The target is a DUF2867 domain-containing protein from Janthinobacterium.

Target sequence: MQAITFKARKAGLPPQAAIAPLYQGSDLADAYVVALPNAQAASMDMESLANALFGSQPGWAQKLMVLRDAIVARFGIKTATELTQGGGGRVGIFRIYAVTADEIIVGEDDSHLDFRLSMLRSPHDGAHGSLTLASAVHCHNWLGRAYIMVIRPFHKLIVRHTLSRAARRGFS

Starting nanobody, numbered sequentially rather than by an antibody scheme: DVQLQASGGGSVQAGGSLRLSCVASQNISSFFEMGWYRQVPGSQRERVALITSSGTDYAGSVEGRFTISRDNAKNSIYLQMNNLKPEDSAVYYCRASGPLFYWGQGTQVTVSS

Here is the predicted structure of the unmutated complex.
């Protein structure tokens, strides 16, 4: 009986996020927020929280990633397989750029676009605080912009579902 | 805020060489990646060369002719461009990335036949 409590909602772009300078001039910038379900999620380290969010995806999200990979491989954008074989620290397909007590920045740089995601935890909202996922994408060329135009509705769907699902599962 | 200043562009005849420089306002060892991009008016901006802690990468069209390098003491990266061709004419931009990413203003390279 908690589905309404843990439904991700669109939010304003958080000005306190470390990626805030990227909001201006971006080809896509948005944020979604979900209430944290328990004290463990409110206190766990941000890398563990990000792994709970991005490390396991439902089958339909995996199929969307396969479609994305087929499209991006044709245009020289890195596939999910290529990204997971890259060096350095990662959460799922994303490279880790910074970690603090309450924020983790992940993303990737590619030939057609660059993106950053901020997972920002706040002690406000709800009994255990909230988690905001802010996204900023900057395209280098029209191929990147065309890709973003196509995937924008799926981005909204995937982000909302992923946040809601993680919260309902307790970020386990 | 990080600022990147690109310079070294100019006009040269085909077969000639130029060396581009990009100076950062902060320590470049803190960036995950730096590189050079180029754009011809009316065309797409394309990646030319990258440098990271794990090495370098080049676009196929410039491999063997262009060399990217880094000098941490001068907070600079360079692009040595040899055997220039008219199709290399473009505005060249440097870029640095980490948690944030930054672009330089660009420097014009013109290769005449």
């Amino acid at each position: 009986m908690q589905a309404i409590t843990f439904k991700a909602r669109k939010a304003g772009l958080p000005p306190q996020a470390a990626i805030a300078p990227l909001y201006q001039g971006s080809d896509l910038a948005d944020a979604y927020v979900v209430a944290l379900p328990n004290a463990q999620a409110a206190s766990m380290d941000m890398e563990s929280l990000a792994n709970a969010l991005f490390g396991s995806q439902p089958g339909w999200a995996q199929k969307l990633m396969v479609l994305r990979d087929a499209i991006v491989a044709r245009f020289g954008i890195k596939t999910a397989t290529e990204l997971t074989q890259g060096g350095g620290g990662r959460v799922g397909i994303f490279r880790i750029y910074a970690v603090t007590a309450d924020e983790i920045i992940v993303g990737e740089d590619d030939s057609h676009l660059d993106f950053r995601l901020s997972m920002l935890r706040s002690p406000h909202d709800g009994a255990h605080g909230s988690l905001t996922l802010a996204s900023a994408v900057h395209c280098h060329n029209w191929l990147g912009r065309a890709y973003i135009m196509v995937i924008r509705p799926f981005h909204k769907l995937i982000v909302r579902h992923t946040l809601s699902r993680a919260a309902r599962r307790g970020f386990s | 805020d990080v600022q990147l200043q690109a310079s070294g562009g100019g006009s040269v005849q085909a077969g000639g060489s130029l060396r581009l420089s990009c100076v950062a306002s902060q320590n470049i060892s803190s960036f995950f990646e730096m590189g050079w991009y180029r754009q011809v008016p009316g065309s797409q901006r394309e990646r030319v060369a990258l440098i990271t802690s794990s090495g370098t990468d080049y676009a196929g069209s410039v491999e063997g002719r262009f060399t990217i390098s880094r000098d941490n003491a001068k907070n600079s990266i360079y692009l040595q461009m040899n055997n220039l061709k008219p199709e290399d004419s473009a505005v060249y931009y440097c870029r640095a990335s980490g948690p944030l990413f930054y672009w330089g203003q660009g420097t014009q390279v013109t290769v005449s036949s």

Every structure and every change in binding described here is a prediction, not a measurement.

What happens with Gly98→Tyr in the binder's CDR3 loop? The glycine hydrogen-bonds through its backbone to target Arg116. Computed binding goes down sharply, and the variant has no reliable position on the target. A large ring may be hard to fit where the loop's backbone runs so close to the surface.

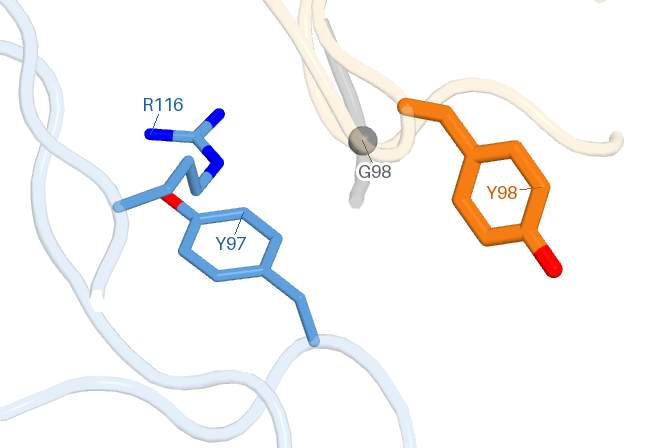
Gly98→Tyr laid onto the earlier pose, with the old residue gray, the new one orange, and target Tyr97 and Arg116 blue. These views use one predicted model apiece and draw its polar contacts as dashes; a bond that most other predictions lack is treated as absent in the text.

How does Pro99→Phe fare, one step along the loop? The proline rests against target Tyr97 and Ala98, and its backbone also bonds to target Arg116. The mutation is predicted to be very damaging. No dependable complex emerges, perhaps because phenylalanine is too bulky to sit comfortably here.

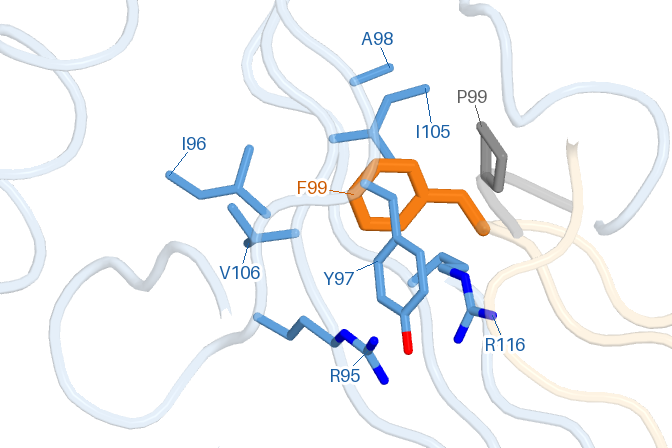
Pro99→Phe laid onto the earlier pose, near target Tyr97, Ala98, Ile105 and Arg116.

What about Phe32→Trp/Gly98→Lys? Binder Phe32, in CDR1, lies against target Arg95 and Tyr97, while the glycine supplies its backbone bond to target Arg116. Computed binding goes far down, leaving no trustworthy arrangement to inspect. Both replacements add bulk, but either could be responsible.

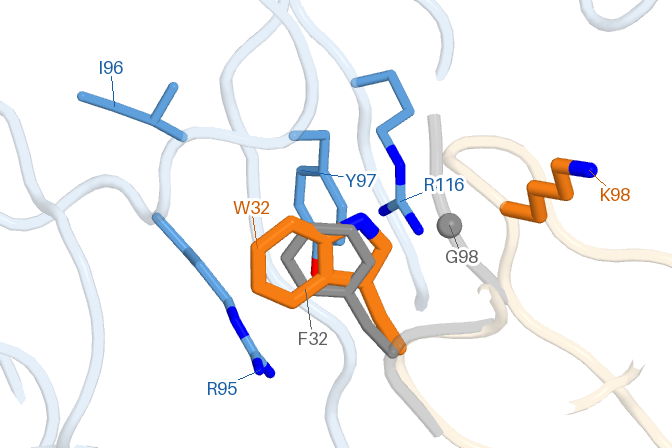
Phe32→Trp/Gly98→Lys laid onto the earlier pose, beside target Arg95, Tyr97 and Arg116.

What does Arg95→Lys/Pro99→Val do to CDR3? The binder's own Arg95 forms salt bridges with target Asp109 and Asp114 but sits near the positive target Arg116, and the proline touches target Tyr97 and Ala98. The pair is predicted to be advantageous, and this becomes the best design so far.

Lysine keeps both salt bridges without the close approach to Arg116. Valine retains the backbone bond to that arginine and nestles against target Ala18, Tyr97 and Ile105. Less repulsion, better hydrophobic packing or both could explain the gain.

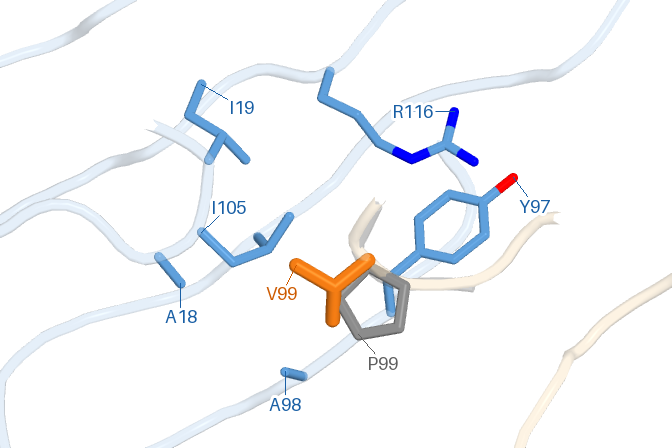
Pro99→Val among target Ala18, Tyr97, Ala98, Ile105 and Arg116.

How does this new design respond to Phe101→Val? The CDR3 phenylalanine contacts target Leu22, Asp114, Arg116 and His138. Computed binding goes down steeply, and the binder's placement becomes uncertain. Valine is hydrophobic too, but probably too short to cover the same surface.

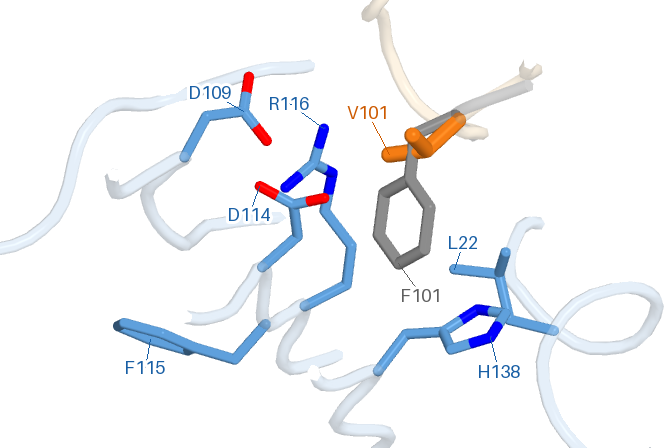
Phe101→Val with target Leu22, Asp114, Arg116 and His138.

What follows from Glu33→Ser in CDR1? The glutamate has mixed surroundings: it forms a salt bridge with target Arg95 while lying against the negative target Asp109. The change is predicted to be damaging. Serine only grazes Asp109, so the lost bridge and packing may outweigh any relief from repulsion.

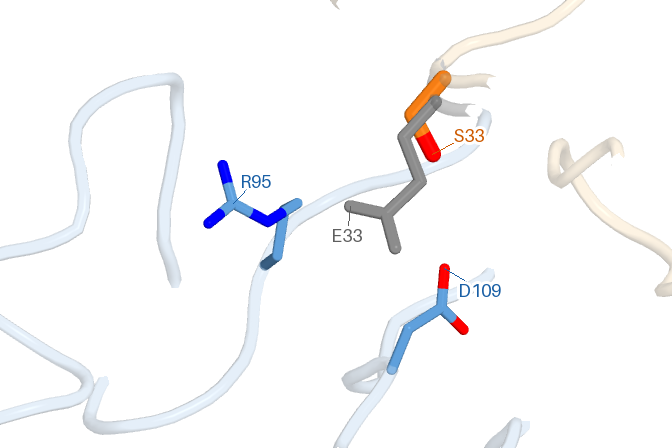
Glu33→Ser beside target Arg95 and Asp109.

Where does Leu50→Trp/Gly98→Thr lead? Binder Leu50, in CDR2, makes no lasting contact with the target, and the glycine still bonds to target Arg116. Computed binding goes up, and both mutations are carried forward.

Tryptophan likewise finds no consistent partner, and threonine preserves the backbone bond. Elsewhere, binder Gln44 gains a hydrogen bond to the backbone of target Trp142, binder Arg47 gains one to target Ser111, and binder Phe101 reaches target Phe115. Binder Phe32 and Glu33 let go of target Arg95, as Gln44 does of target Leu143. The interface may have settled differently, though neither mutation can be credited alone.

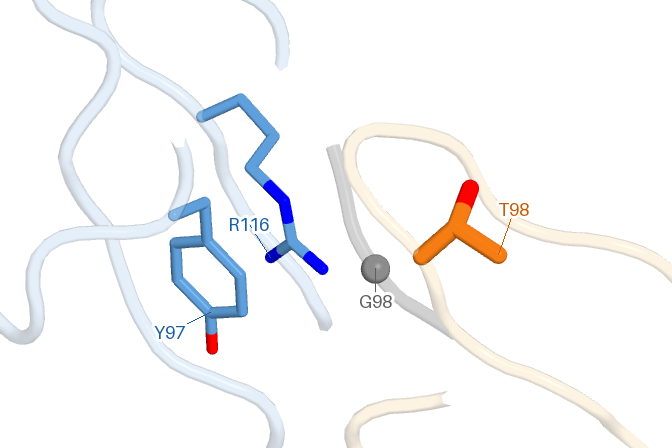
Gly98→Thr next to target Tyr97 and Arg116.

Does Ser97→Asn make a difference? This CDR3 serine hydrogen-bonds to target Asp109. The mutation is predicted to be advantageous and joins the best design so far. Asparagine lies against Asp109 and bonds to both it and target Asp114, suggesting that the longer amide can bridge the two acids. Meanwhile, binder Lys95 picks up contact with target His140, and binder Leu100 loses touch with target Ile19.

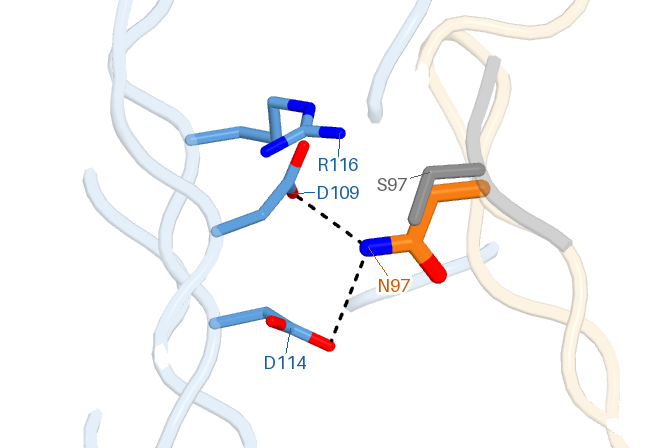
Ser97→Asn with target Asp109, Asp114 and Arg116.

What is the effect of Phe32→Met/Lys95→Tyr? The phenylalanine leans on target Tyr97, and the lysine now pairs with target Asp114 and touches target His140. Computed binding goes down heavily, with no convincing docked structure. Removing a positive charge beside an acid is a plausible cause, although the missing CDR1 ring could matter too.

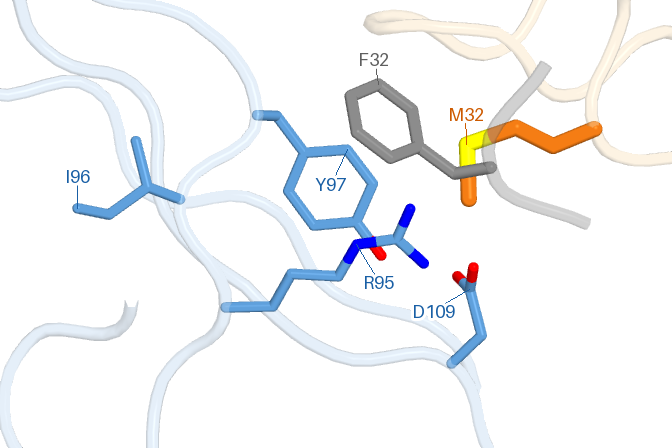
Phe32→Met near target Arg95, Ile96, Tyr97 and Asp109.

How does Glu33→Tyr/Asn97→Ser turn out? The glutamate sits near the like charge of target Asp109, while the asparagine bonds to target Asp109 and Asp114. Together, the mutations are predicted to be strongly damaging.

Tyrosine meets target Ala80 and Asp109, and serine bonds to target Asp109 and Arg116 but not Asp114. Binder Trp50 gains contact with target Lys78, Thr79 and Ala80, while binder Arg47 leaves target Asp110 and Ser111. Undoing the favorable asparagine probably accounts for part of the loss, and the added contacts do not make up for it.

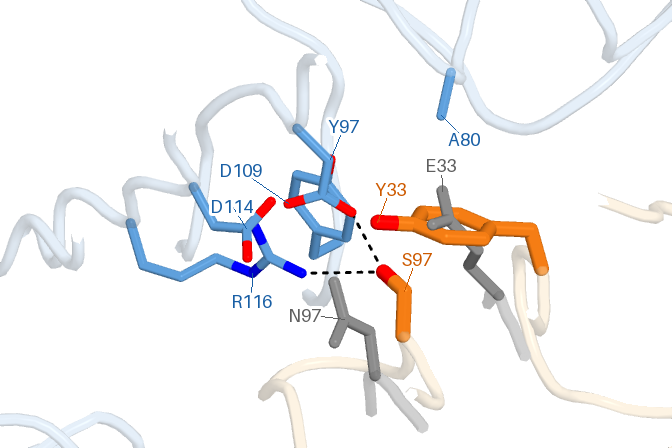
Glu33→Tyr/Asn97→Ser with target Ala80, Asp109, Asp114 and Arg116.

What comes of Val99→Ala/Leu100→His in CDR3? The valine sits against target Tyr97 and Ile105, and the leucine against Pro21 and Leu22 on a target helix. Computed binding goes down a long way, and the binder cannot be placed with confidence. Shrinking one side chain and making the other polar may leave this hydrophobic surface poorly covered.

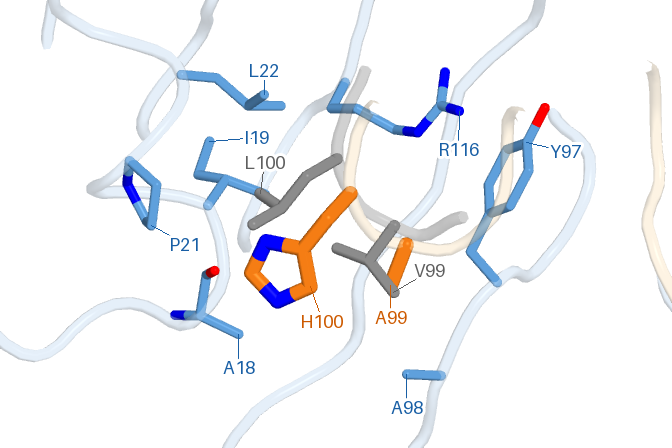
Val99→Ala/Leu100→His near target Pro21, Leu22, Tyr97 and Arg116.

And Lys95→His/Phe101→Tyr? The lysine forms its salt bridge with target Asp114, and the phenylalanine touches target Leu22, Asp114, Phe115, Arg116 and His138. This combination is predicted to be severely damaging and yields no reliable complex. Histidine, usually neutral, is likely a poor substitute in a salt bridge, but tyrosine's added hydroxyl could also contribute.

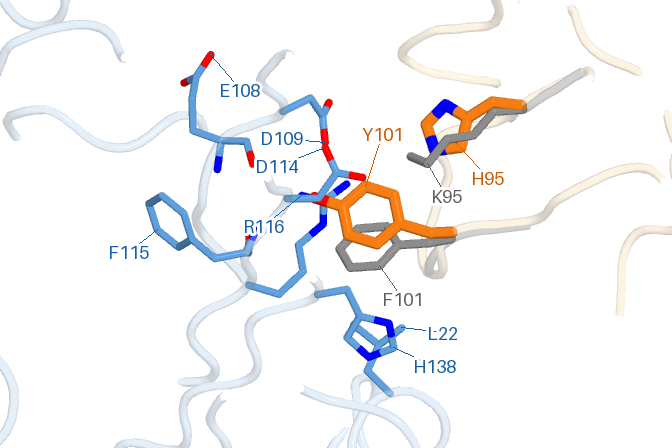
Lys95→His/Phe101→Tyr laid onto the earlier pose, near target Leu22, Asp114, Arg116 and His138.

What does Lys95→Pro/Asn97→Lys bring? Both original residues engage target Asp114, and the asparagine also holds target Asp109. Computed binding goes down drastically, and the new contacts are too uncertain to read. Moving the positive charge along the chain may not reproduce those interactions, and proline could distort the base of CDR3.

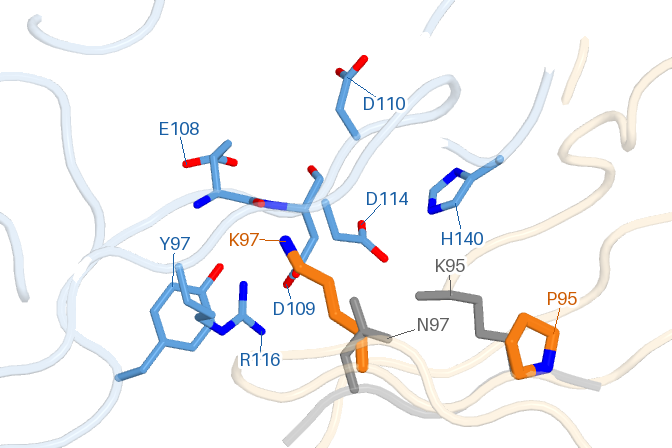
Lys95→Pro/Asn97→Lys laid onto the earlier pose, near target Asp109, Asp114 and His140.

What does Phe101→Tyr do by itself? The original ring lies among target Leu22, Asp114, Phe115, Arg116 and His138. Adding just a hydroxyl is predicted to be highly damaging. Tyrosine keeps those neighbors except Phe115, and binder Asn97 loses its hydrogen bond to target Asp114. The site seems to fit phenylalanine so closely that a small polar addition disturbs nearby bonds.

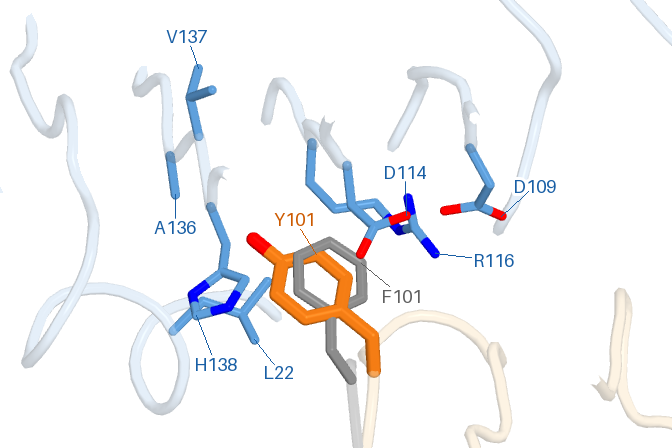
Phe101→Tyr among target Leu22, Asp114, Arg116 and His138.

How does Phe32→Gln/Val99→Tyr compare with the best design so far? Both outgoing residues touch target Tyr97, and the valine also meets target Ile105. Computed binding goes down markedly.

The replacements keep those contacts and tyrosine adds target Ala18, so the local picture does not explain the result. Farther away, binder Gln44 trades target Asn141 and Trp142 for Arg145, and binder Arg45 loses its backbone bond to target Asn141. That hints at a less favorable seating of the framework.

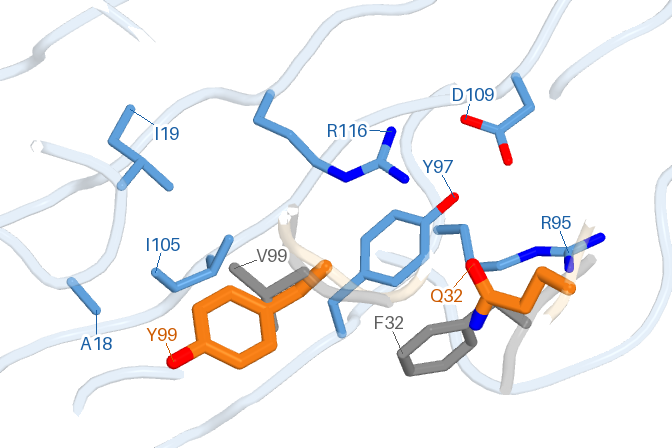
Phe32→Gln/Val99→Tyr with target Ala18, Tyr97, Ile105 and Arg116.

What happens with Phe32→Arg/Leu100→Gly? These replace the ring on target Tyr97 and the leucine on target Pro21 and Leu22. The pair is predicted to be very damaging, and the binder shifts position.

Arginine forms a salt bridge with target Glu47 and touches target Ile96, while glycine's backbone bonds to target Arg116. Binder Glu33 regains its bridge to target Arg95, but binder Tyr37 loses hold of target His140. The new charge pairs apparently cannot replace the lost packing.

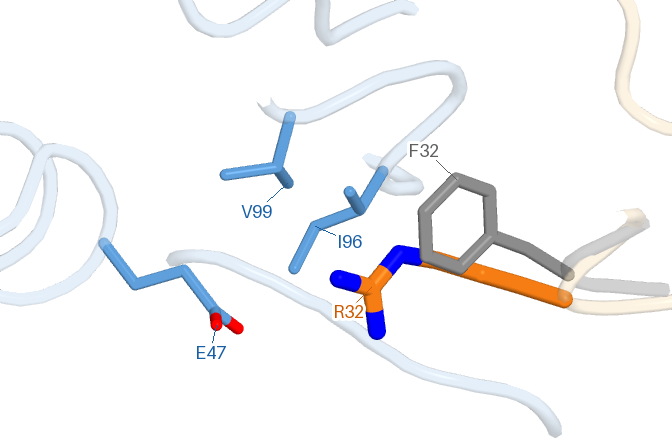
Phe32→Arg with the old binder laid onto the new pose, near target Glu47, Ile96 and Val99.

How does Ser53→Gly/Phe101→Asp fare? The CDR2 serine only brushes target Arg95, while the phenylalanine occupies its site by target Leu22, Asp114 and His138. Computed binding goes down sharply, without a dependable structure. Swapping a ring for an acid beside Asp114 is the likelier cause, given the single mutations at that position, though glycine's share is unknown.

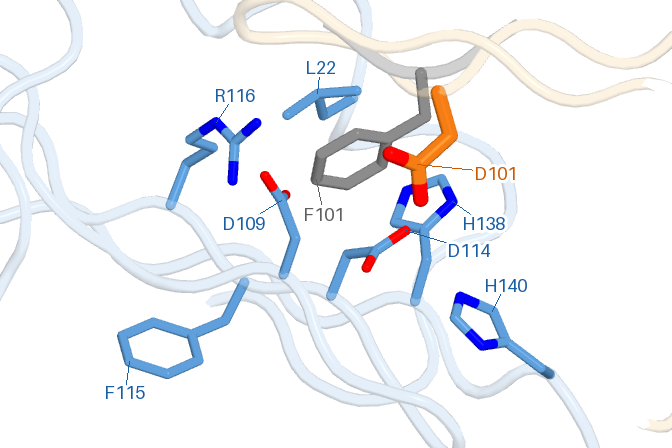
Phe101→Asp laid onto the earlier pose, near target Leu22, Asp114, Arg116 and His138.

The best design overall carries Leu50→Trp/Arg95→Lys/Ser97→Asn/Gly98→Thr/Pro99→Val. Its computed binding is far above that of the starting nanobody, and its interface is confidently predicted.

Final sequence: DVQLQASGGGSVQAGGSLRLSCVASQNISSFFEMGWYRQVPGSQRERVAWITSSGTDYAGSVEGRFTISRDNAKNSIYLQMNNLKPEDSAVYYCKANTVLFYWGQGTQVTVSS

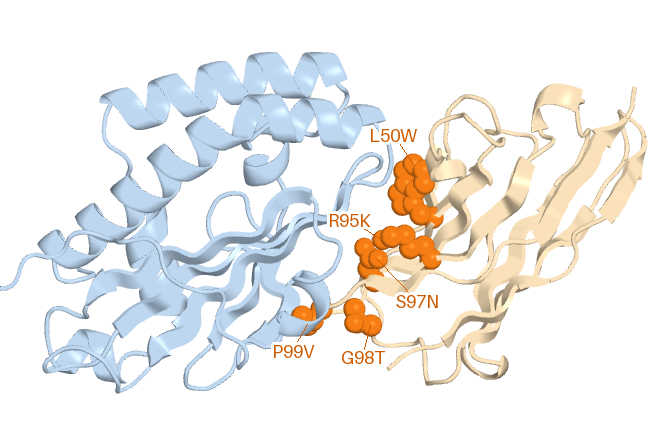
The whole final complex, with the target pale blue, the binder pale orange and the mutated side chains as orange spheres.

The predictions favor a binder whose CDR3 serves both an acidic patch and the hydrophobic surface beside it. For the acids, that means a positive side chain at binder position 95, here lysine paired with target Asp114, and asparagine at 97 bridging target Asp109 and Asp114. Binder positions 98 and 99 hold target Arg116 through their backbones and appear to suit compact residues such as threonine and valine. Binder Leu100 covers target Pro21 and Leu22, and position 101 favors phenylalanine over both valine and tyrosine.

Around that core, binder Phe32 rests on target Tyr97, and glutamate is preferred to serine at binder position 33 despite a nearby acid. The framework contributes too: Tyr37 and Trp103 meet target His140, Gln44 and Arg45 engage the target stretch from Asn141 to Leu143, and Arg47 bonds to target Ser111.

The predictions argue against aromatic rings at binder positions 98 and 99, and against replacing Phe101. Removing the charge at 95 or replacing Phe32 or Leu100 also looks unfavorable, although those changes were only tried alongside other mutations.